# Side-chain changes in a minibinder against a phage protein

Target, a phage protein: MASDISICSNALLMLGAHPINSFNENTDHARMCSNIWPSVRDDLLRNHPWNCAVSRVSLAPSTTPPAFGYANQFPIPSDCLRILSVGAEGYEIHYQVEGKYILANTNVVALRYIKRIDEGSWDAALIHVAEMTMAAKLAYGVTASASLSAGKADEAVYALRQAKATDGQEEPPEELGGYPTFESRF

Starting minibinder: SDDDFDDFFRAYVRLKRFFQQQNLSDRELDRLIDRLKRRFGVDYDDDELYLGFLFDDEEIRNYFRYKRNQ

Structure prediction before any mutation:
């Protein structure tokens, strides 16, 4: 069962370093992981619409309208990493994002977005990308070796490519159709 | 040359920031990546360029220099 600690510990083990049991333990490795992991988690989820993280929600307007320009503003969910589409009842709308609000003239917003999900809900391929990415980012600080860091980054690229290919095979066809290349099957 | 790499890298960082600020589709991002590669004559793999969005600018600068020199 994947967790932030297991991902970080597996990354450390790939580097020949001691694993951690907690972000709160008094070790350099735990401090590095606690400083690095939240941004890696969010950036990895944000950079691709992973099937496990894509969510839909219907938003109601705030009771406070914007000062001008649009009729309504809609609070963006606090766990939203990236907006994928903004519509109303099956069609796209004119909107603008300002601060933590979507501004629009409709009375409802149909939001599709990348949601920050718990690591226990991640697909295994995505967990592996996270482990490899953490290993790449930790390598320089743990080993002081730019060569090892670059080698781990190469491995992370391969893992990312494989995870995107697997995720694309599970995605429903778009209106224009098409599936990923042959490499995406594995 | 080092000047050619610096020009490429500045453009790459602009693309990275643009992607982080915009809701680009994978197709639109692929198109911009291809344009970047053609303009600067680089042959980095697309997933190497995508991985750079997960790293800070100095980390990925070092990685791209390493890959260039292989």
């Amino acid at each position: 069962m994947a967790s932030d600690i297991s991902i970080c510990s597996n990354a450390l083990l790939m580097l020949g370093a001691h694993p951690i049991n907690s972000f709160n333990e008094n070790t350099d490795h735990a401090r590095m992981c606690s400083n690095i992991w939240p941004s890696v988690r969010d950036d990895l989820l944000r950079n691709h619409p992973w099937n496990c993280a894509v969510s839909r929600v219907s938003l109601a307007p705030s009771t406070t309208p914007p000062a001008f320009g649009y009729a309504n503003q809609f609070p963006i969910p606090s766990d939203c990493l990236r907006i994928l589409s903004v519509g109303a009842e099956g069609y796209e709308i004119h909107y603008q994002v300002e601060g933590k609000y979507i501004l629009a003239n409709t009375n409802v917003v149909a939001l599709r977005y990348i949601k920050r999900i718990d690591e226990g809900s991640w697909d295994a391929a995505l967990i592996h990308v996270a482990e490899m990415t953490m290993a790449a980012k930790l390598a320089y600080g743990v080993t002081a070796s730019a060569s090892l860091s670059a080698g781990k980054a190469d491995e992370a690229v391969y893992a990312l490519r494989q995870a995107k290919a697997t995720d694309g095979q599970e995605e429903p066809p778009e209106e224009l159709g098409g599936y990923p290349t042959f490499e995406s099957r594995f | 040359s080092d000047d050619d790499f610096d020009d490429f890298f500045r453009a790459y960082v602009r693309l990275k920031r643009f992607f982080q600020q915009q809701n680009l589709s994978d197709r639109e991002l692929d198109r911009l990546i291809d344009r970047l590669k053609r303009r600067f004559g680089v042959d980095y793999d697309d997933d190497e360029l995508y991985l750079g969005f997960l790293f800070d600018d100095e980390e990925i600068r070092n990685y791209f220099r390493y890959k260039r020199n292989q």

All structures and effects on binding reported here were computed, not measured.

## Binder helix 3 and its flanking loops

In trial 1, D26N+D45K+L54E+F55R made the starting design a weaker predicted binder. No reliable pose emerged. Originally, binder D45 formed a salt bridge with target R161, L54 packed against target D43 and L44, and F55 against target A136 and K137. Reversing the first charge and putting charges at both hydrophobic positions plausibly outweighed the change at peripheral D26.

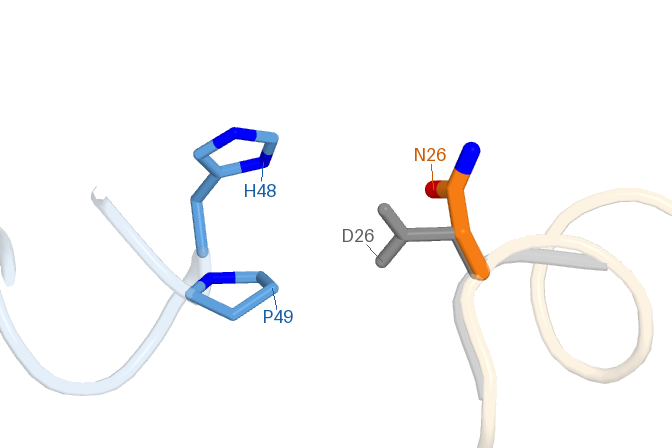
D26N, laid onto the earlier pose near target H48 and P49, with the old side chain gray, the new one orange and target residues blue. The close-ups each come from a single predicted structure, whose polar contacts are dashed; the text counts only contacts that most of the models share.

In trial 2, F19Y+L54N+F55Y lowered predicted affinity and left the pose uncertain. Binder F19 had rested on target N47. All the replacements added polar groups at packing positions, where shedding water may have been costly.

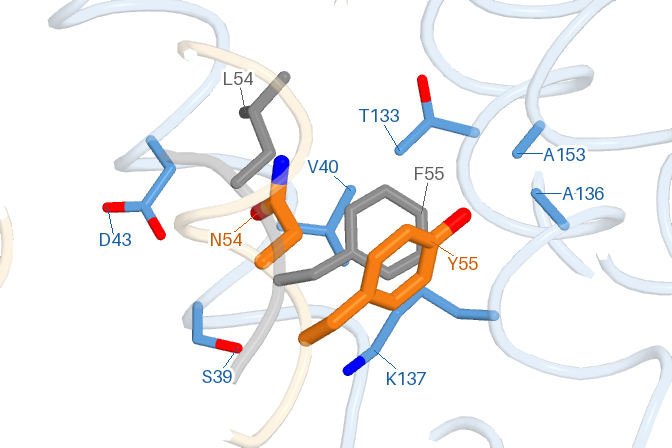
L54N+F55Y with target V40, D43, A136 and K137.

In trial 3, L24M+F55H+D56E+K67S decreased modelled affinity, again without a dependable pose. Binder L24 had bonded to target R82 through its backbone, which methionine could also do, and D56 only grazed the target. Likelier causes were the loss of phenylalanine packing at 55 and of the salt bridge from binder K67 to target D154.

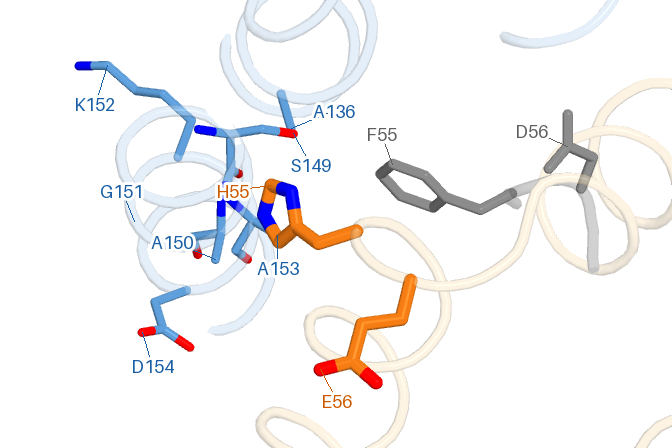
F55H+D56E, laid onto the earlier pose near target A136, A150 and A153.

Trial 4, F19L+D47A+L51V+E59K, probably gave a worse binder according to the prediction, which could not place it reliably. Binder D47 had paired with target R161 and K164, E59 with target K137, and L51 had covered target A153, A156 and V157. The mutations removed or reversed these charges and shrank the side chains at 19 and 51.

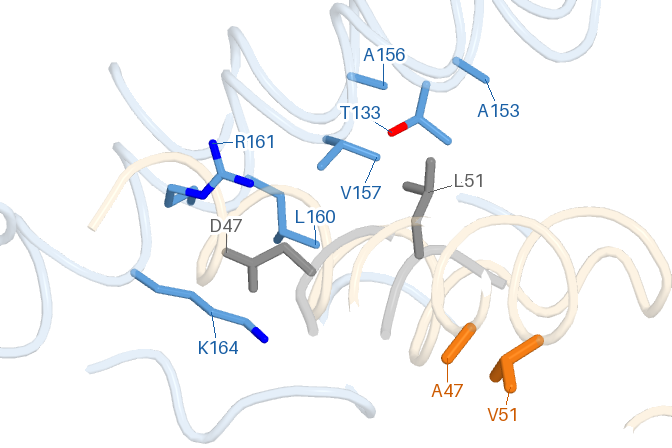
L51V+D47A, laid onto the earlier pose near target A156, V157, R161 and K164.

In trial 5, the predicted effect of F55H+Q70M on binding was negative, and the pose was unresolved. Terminal binder Q70 had only brushed target D154, so suspicion fell on position 55. Histidine, smaller and more polar than phenylalanine, may have been a poor partner for target A136 and the hydrocarbon stem of K137.

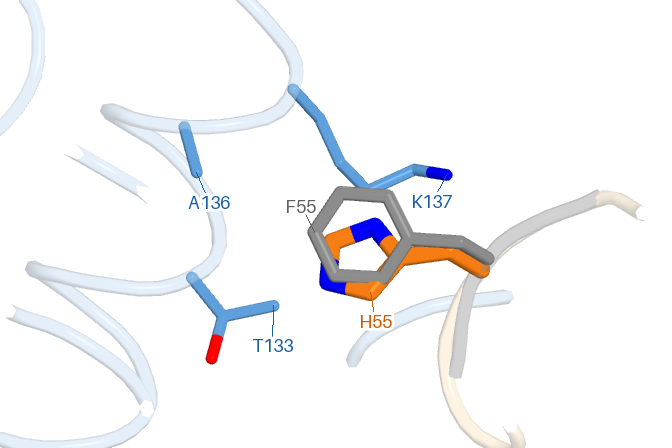
F55H, laid onto the earlier pose near target T133, A136 and K137.

## The region around target R161 and K164

In trial 6, D47R+Y50H seemed to disfavor complex formation in the model, which yielded no trustworthy pose. Binder Y50 had been marginal to the interface. Arginine at 47, however, put a positive charge where aspartate had paired with target R161 and K164, suggesting repulsion.

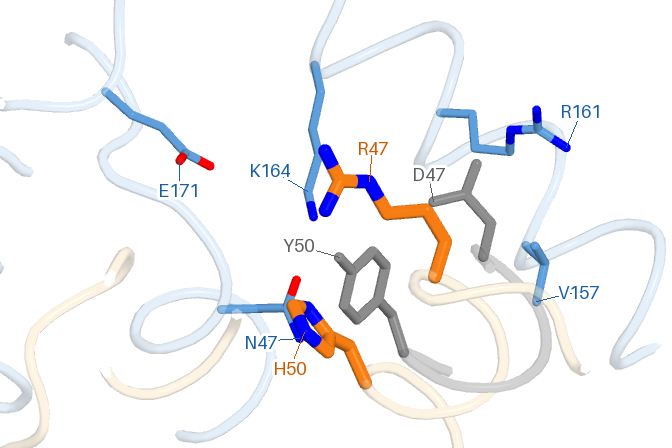
D47R+Y50H with target N47, R161 and K164.

In trial 7, the D47K+Y66E variant was also the weaker predicted binder and had no clear pose. Lysine repeated the charge reversal at 47, while glutamate replaced a binder ring that had lain against target A150. Either could have been responsible, and the starting design remained the incumbent.

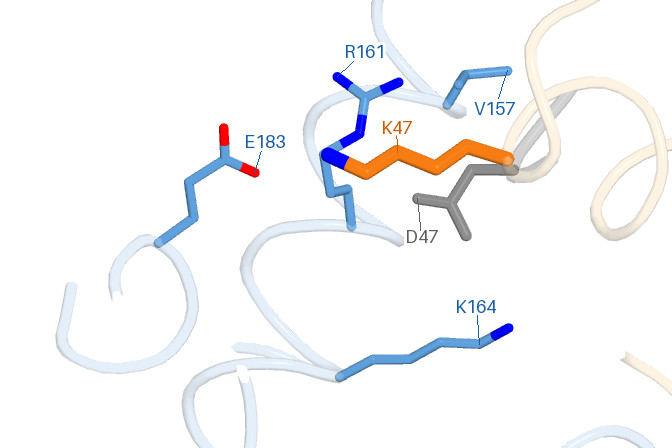
D47K, laid onto the earlier pose near target R161 and K164.

In trial 8, D26E+L49F+N62D improved predicted binding, and the variant became the incumbent. Binder D26, in helix 2, had barely reached target H48 and P49. The longer glutamate formed a salt bridge with target K164, a hydrogen bond to H48 and a backbone hydrogen bond to E171. Binder D62 gained a hydrogen bond to target Y140, while position 49 stayed out of contact. The new polar contacts offered a plausible explanation, although no mutation was tested alone.

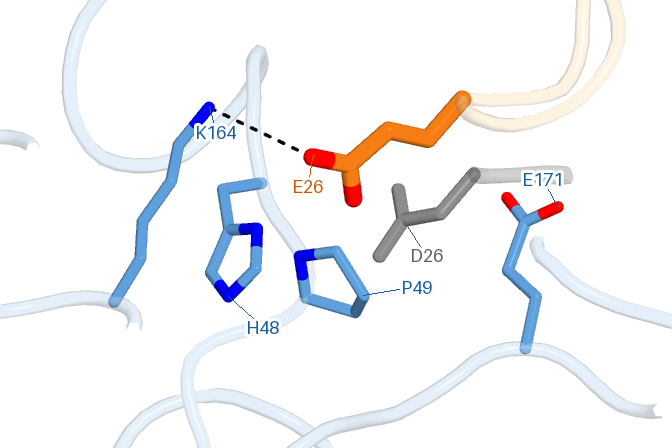
D26E with target H48, P49, K164 and E171.

## Target V157 and the edges of the interface

In trial 9, D46S+E48A increased modelled affinity and was carried forward. Binder E48 had packed on target V157 while holding its negative charge close to target D154. Alanine kept the packing without that charge, and binder D45 now also touched V157. Relief of repulsion was a likely reason, although position 46, which made no steady contact before or after, lost a negative charge too.

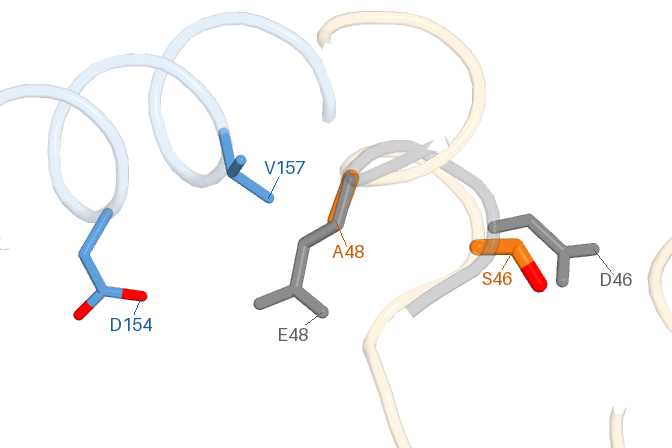
E48A+D46S with target D154 and V157.

Trial 10, F18E+L32E+Y44F+F53S, gave a better predicted binder and a new incumbent. Binder F18 and L32 had packed on the target's C-terminal stretch around F182. The glutamates made no steady contacts, nor did position 44, and position 53 remained marginal. The pose shifted: binder D47 gained a salt bridge to target R161, F19 met target N47 and Y50 bonded to the backbone of target L44, while binder L24 lost its bond to target R82. The benefit may have come from this repositioning.

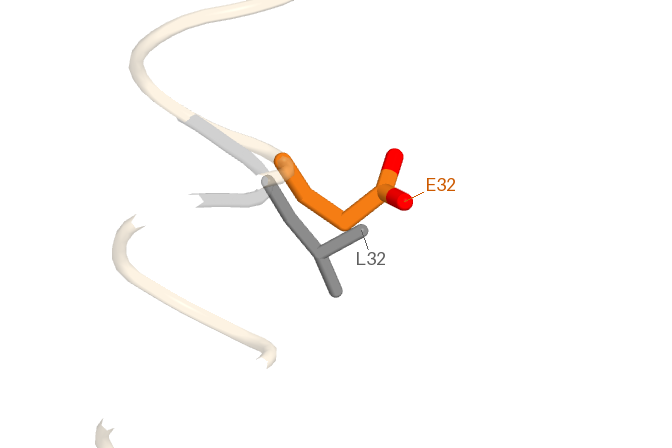
L32E, with the old binder laid onto the new pose and no target residue close enough to be drawn.

In trial 11, the predicted effect of E26D+D47Y+Y66F was strongly negative. Binder Y47 packed on target L160, R161 and K164 but could not keep the aspartate's salt bridges. F66 retained target S147 and A150 but lost A146, and the shifted pose broke the hydrogen bond from binder Y50. Binder D26 gained a salt bridge with target R82, where E26 by then had no steady contact. As in earlier trials, the result suggested that position 47 needed its negative charge.

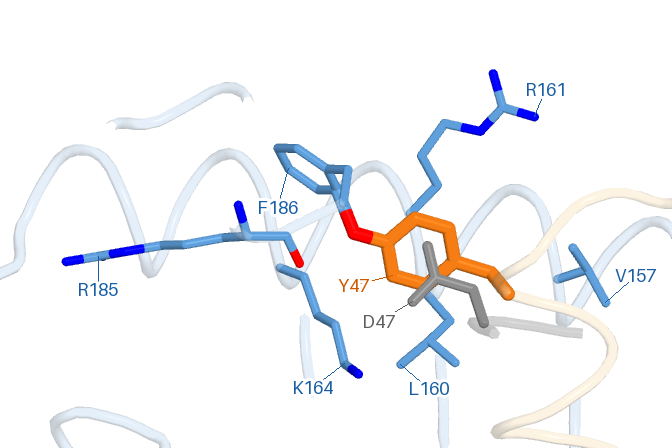
D47Y with target V157, L160, R161 and K164.

In trial 12, Q22G+G52L appeared to favor the modelled complex and was retained. Binder Q22 had only skimmed target R46, and neither new residue made steady contact. In the shifted pose, binder E26 paired with target R82, D47 packed on K164 and Y66 on G151, while the F19, Y50 and D47–R161 interactions gained in trial 10 were lost. These exchanges did not clearly explain the gain. Leucine may have stabilized helix 3, and glycine may have eased the turn after helix 1.

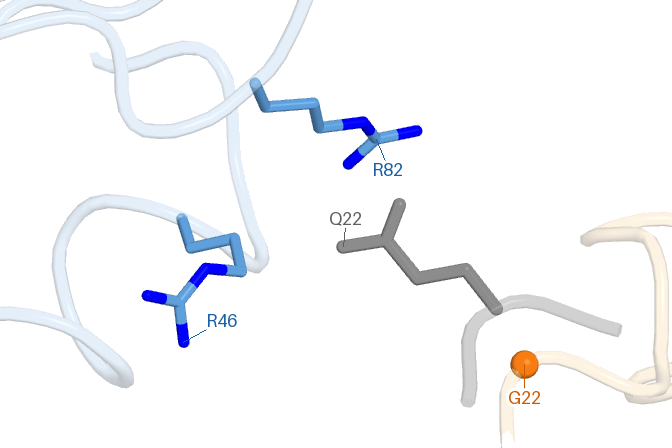
Q22G with target R46 and R82.

## Binder positions 51 and 54 and the periphery

In trial 13, the L51I+L54F variant was a weaker predicted binder than the incumbent. Binder I51 added target A153 to the leucine's contacts with A156, V157 and L160. F54 added target L44 and T133 to V40 and D43, keeping the backbone hydrogen bond to K137. Elsewhere, binder D47 regained its salt bridge to target R161, but E26 lost its own to R82. Broader contact did not help, perhaps because the branched or bulkier side chain fitted less well.

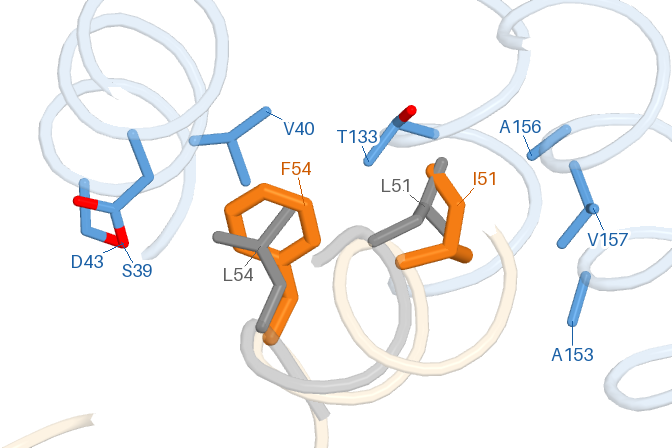
L54F+L51I with target V40, D43, T133, A153, A156 and V157.

In trial 14, D45Q+L54E reduced predicted binding and shifted the pose. Binder Q45 packed on target V157 and R161, but a hydrogen bond replaced the salt bridge to R161. Binder E54 kept the backbone bond to target K137, yet traded target V40 for S39 and brought a like charge next to D43. Both changes plausibly worsened the electrostatic match.

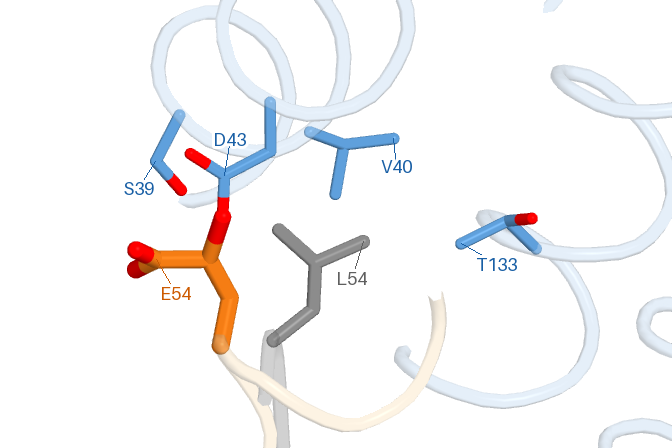
L54E with target S39, V40, D43 and T133.

In trial 15, modelled affinity was essentially maintained with S25T+E32L, and the incumbent stayed. Neither binder position made steady target contact before or after. Restoring leucine did not restore its earlier packing, suggesting that position 32 mattered little in this pose.

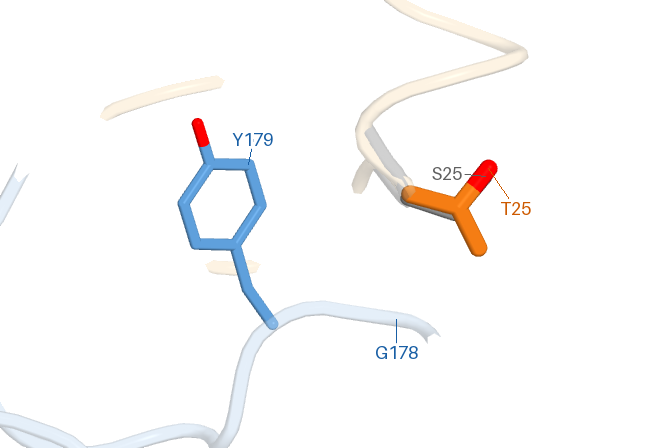
S25T, with the old binder laid onto the new pose, near target G178 and Y179.

Trial 16, E26N+L51K+K67E, gave a far worse predicted binder with no credible pose. The mutations removed the charge that paired binder E26 with target R82 and reversed the one that paired binder K67 with target D154. They also put lysine where leucine had covered target A156, V157 and L160. Any of these could have contributed.

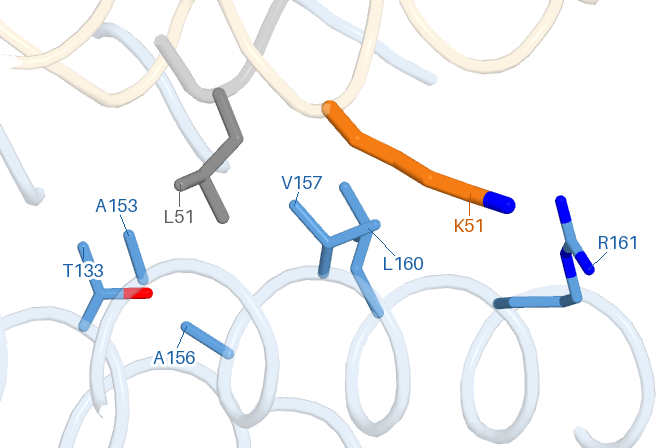
L51K with target A153, A156, V157, L160 and R161.

## The resulting complex

The best design came from trial 12 and carried the mutations of trials 8, 9, 10 and 12. Its predicted binding was far better than that of the start, and its interface was modelled with confidence.

Final minibinder: SDDDFDDFFRAYVRLKREFQQGNLSERELDREIDRLKRRFGVDFDSDAFYLLSLFDDEEIRDYFRYKRNQ

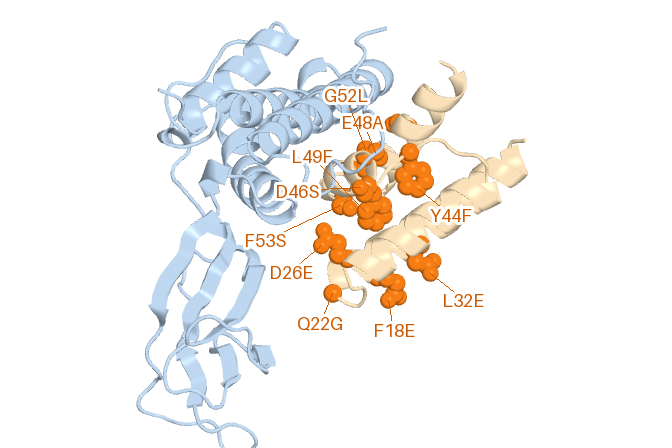
The whole final complex, with the target pale blue, the binder pale orange and side chains that differ from the start as orange spheres.

## What the target wants from a binder

The predictions favored a hydrophobic center: binder L51 on target A156, V157 and L160, L54 on V40 and D43, and F55 on A136, K137 and A153. Beside it, a small neutral residue at binder 48 suited target V157, and binder tyrosines 50, 63 and 66 lay against target N47, A153 and A150, respectively.

Around this center, they favored complementary charges: acidic binder residues at 45 and 47 for target R161 and K164, at 59 for K137 and at 26 for R82, with lysine at 67 for D154. The partner of position 26 changed with the pose.

Because mutations always came in groups, these preferences remained inferences. The predictions argued against polar or charged residues at binder 51, 54 and 55, against removing the charge at 47, and against acids facing target D43 or D154. Extra hydrophobic contact did not guarantee better predicted binding, whereas changes outside the interface sometimes improved it as the pose shifted.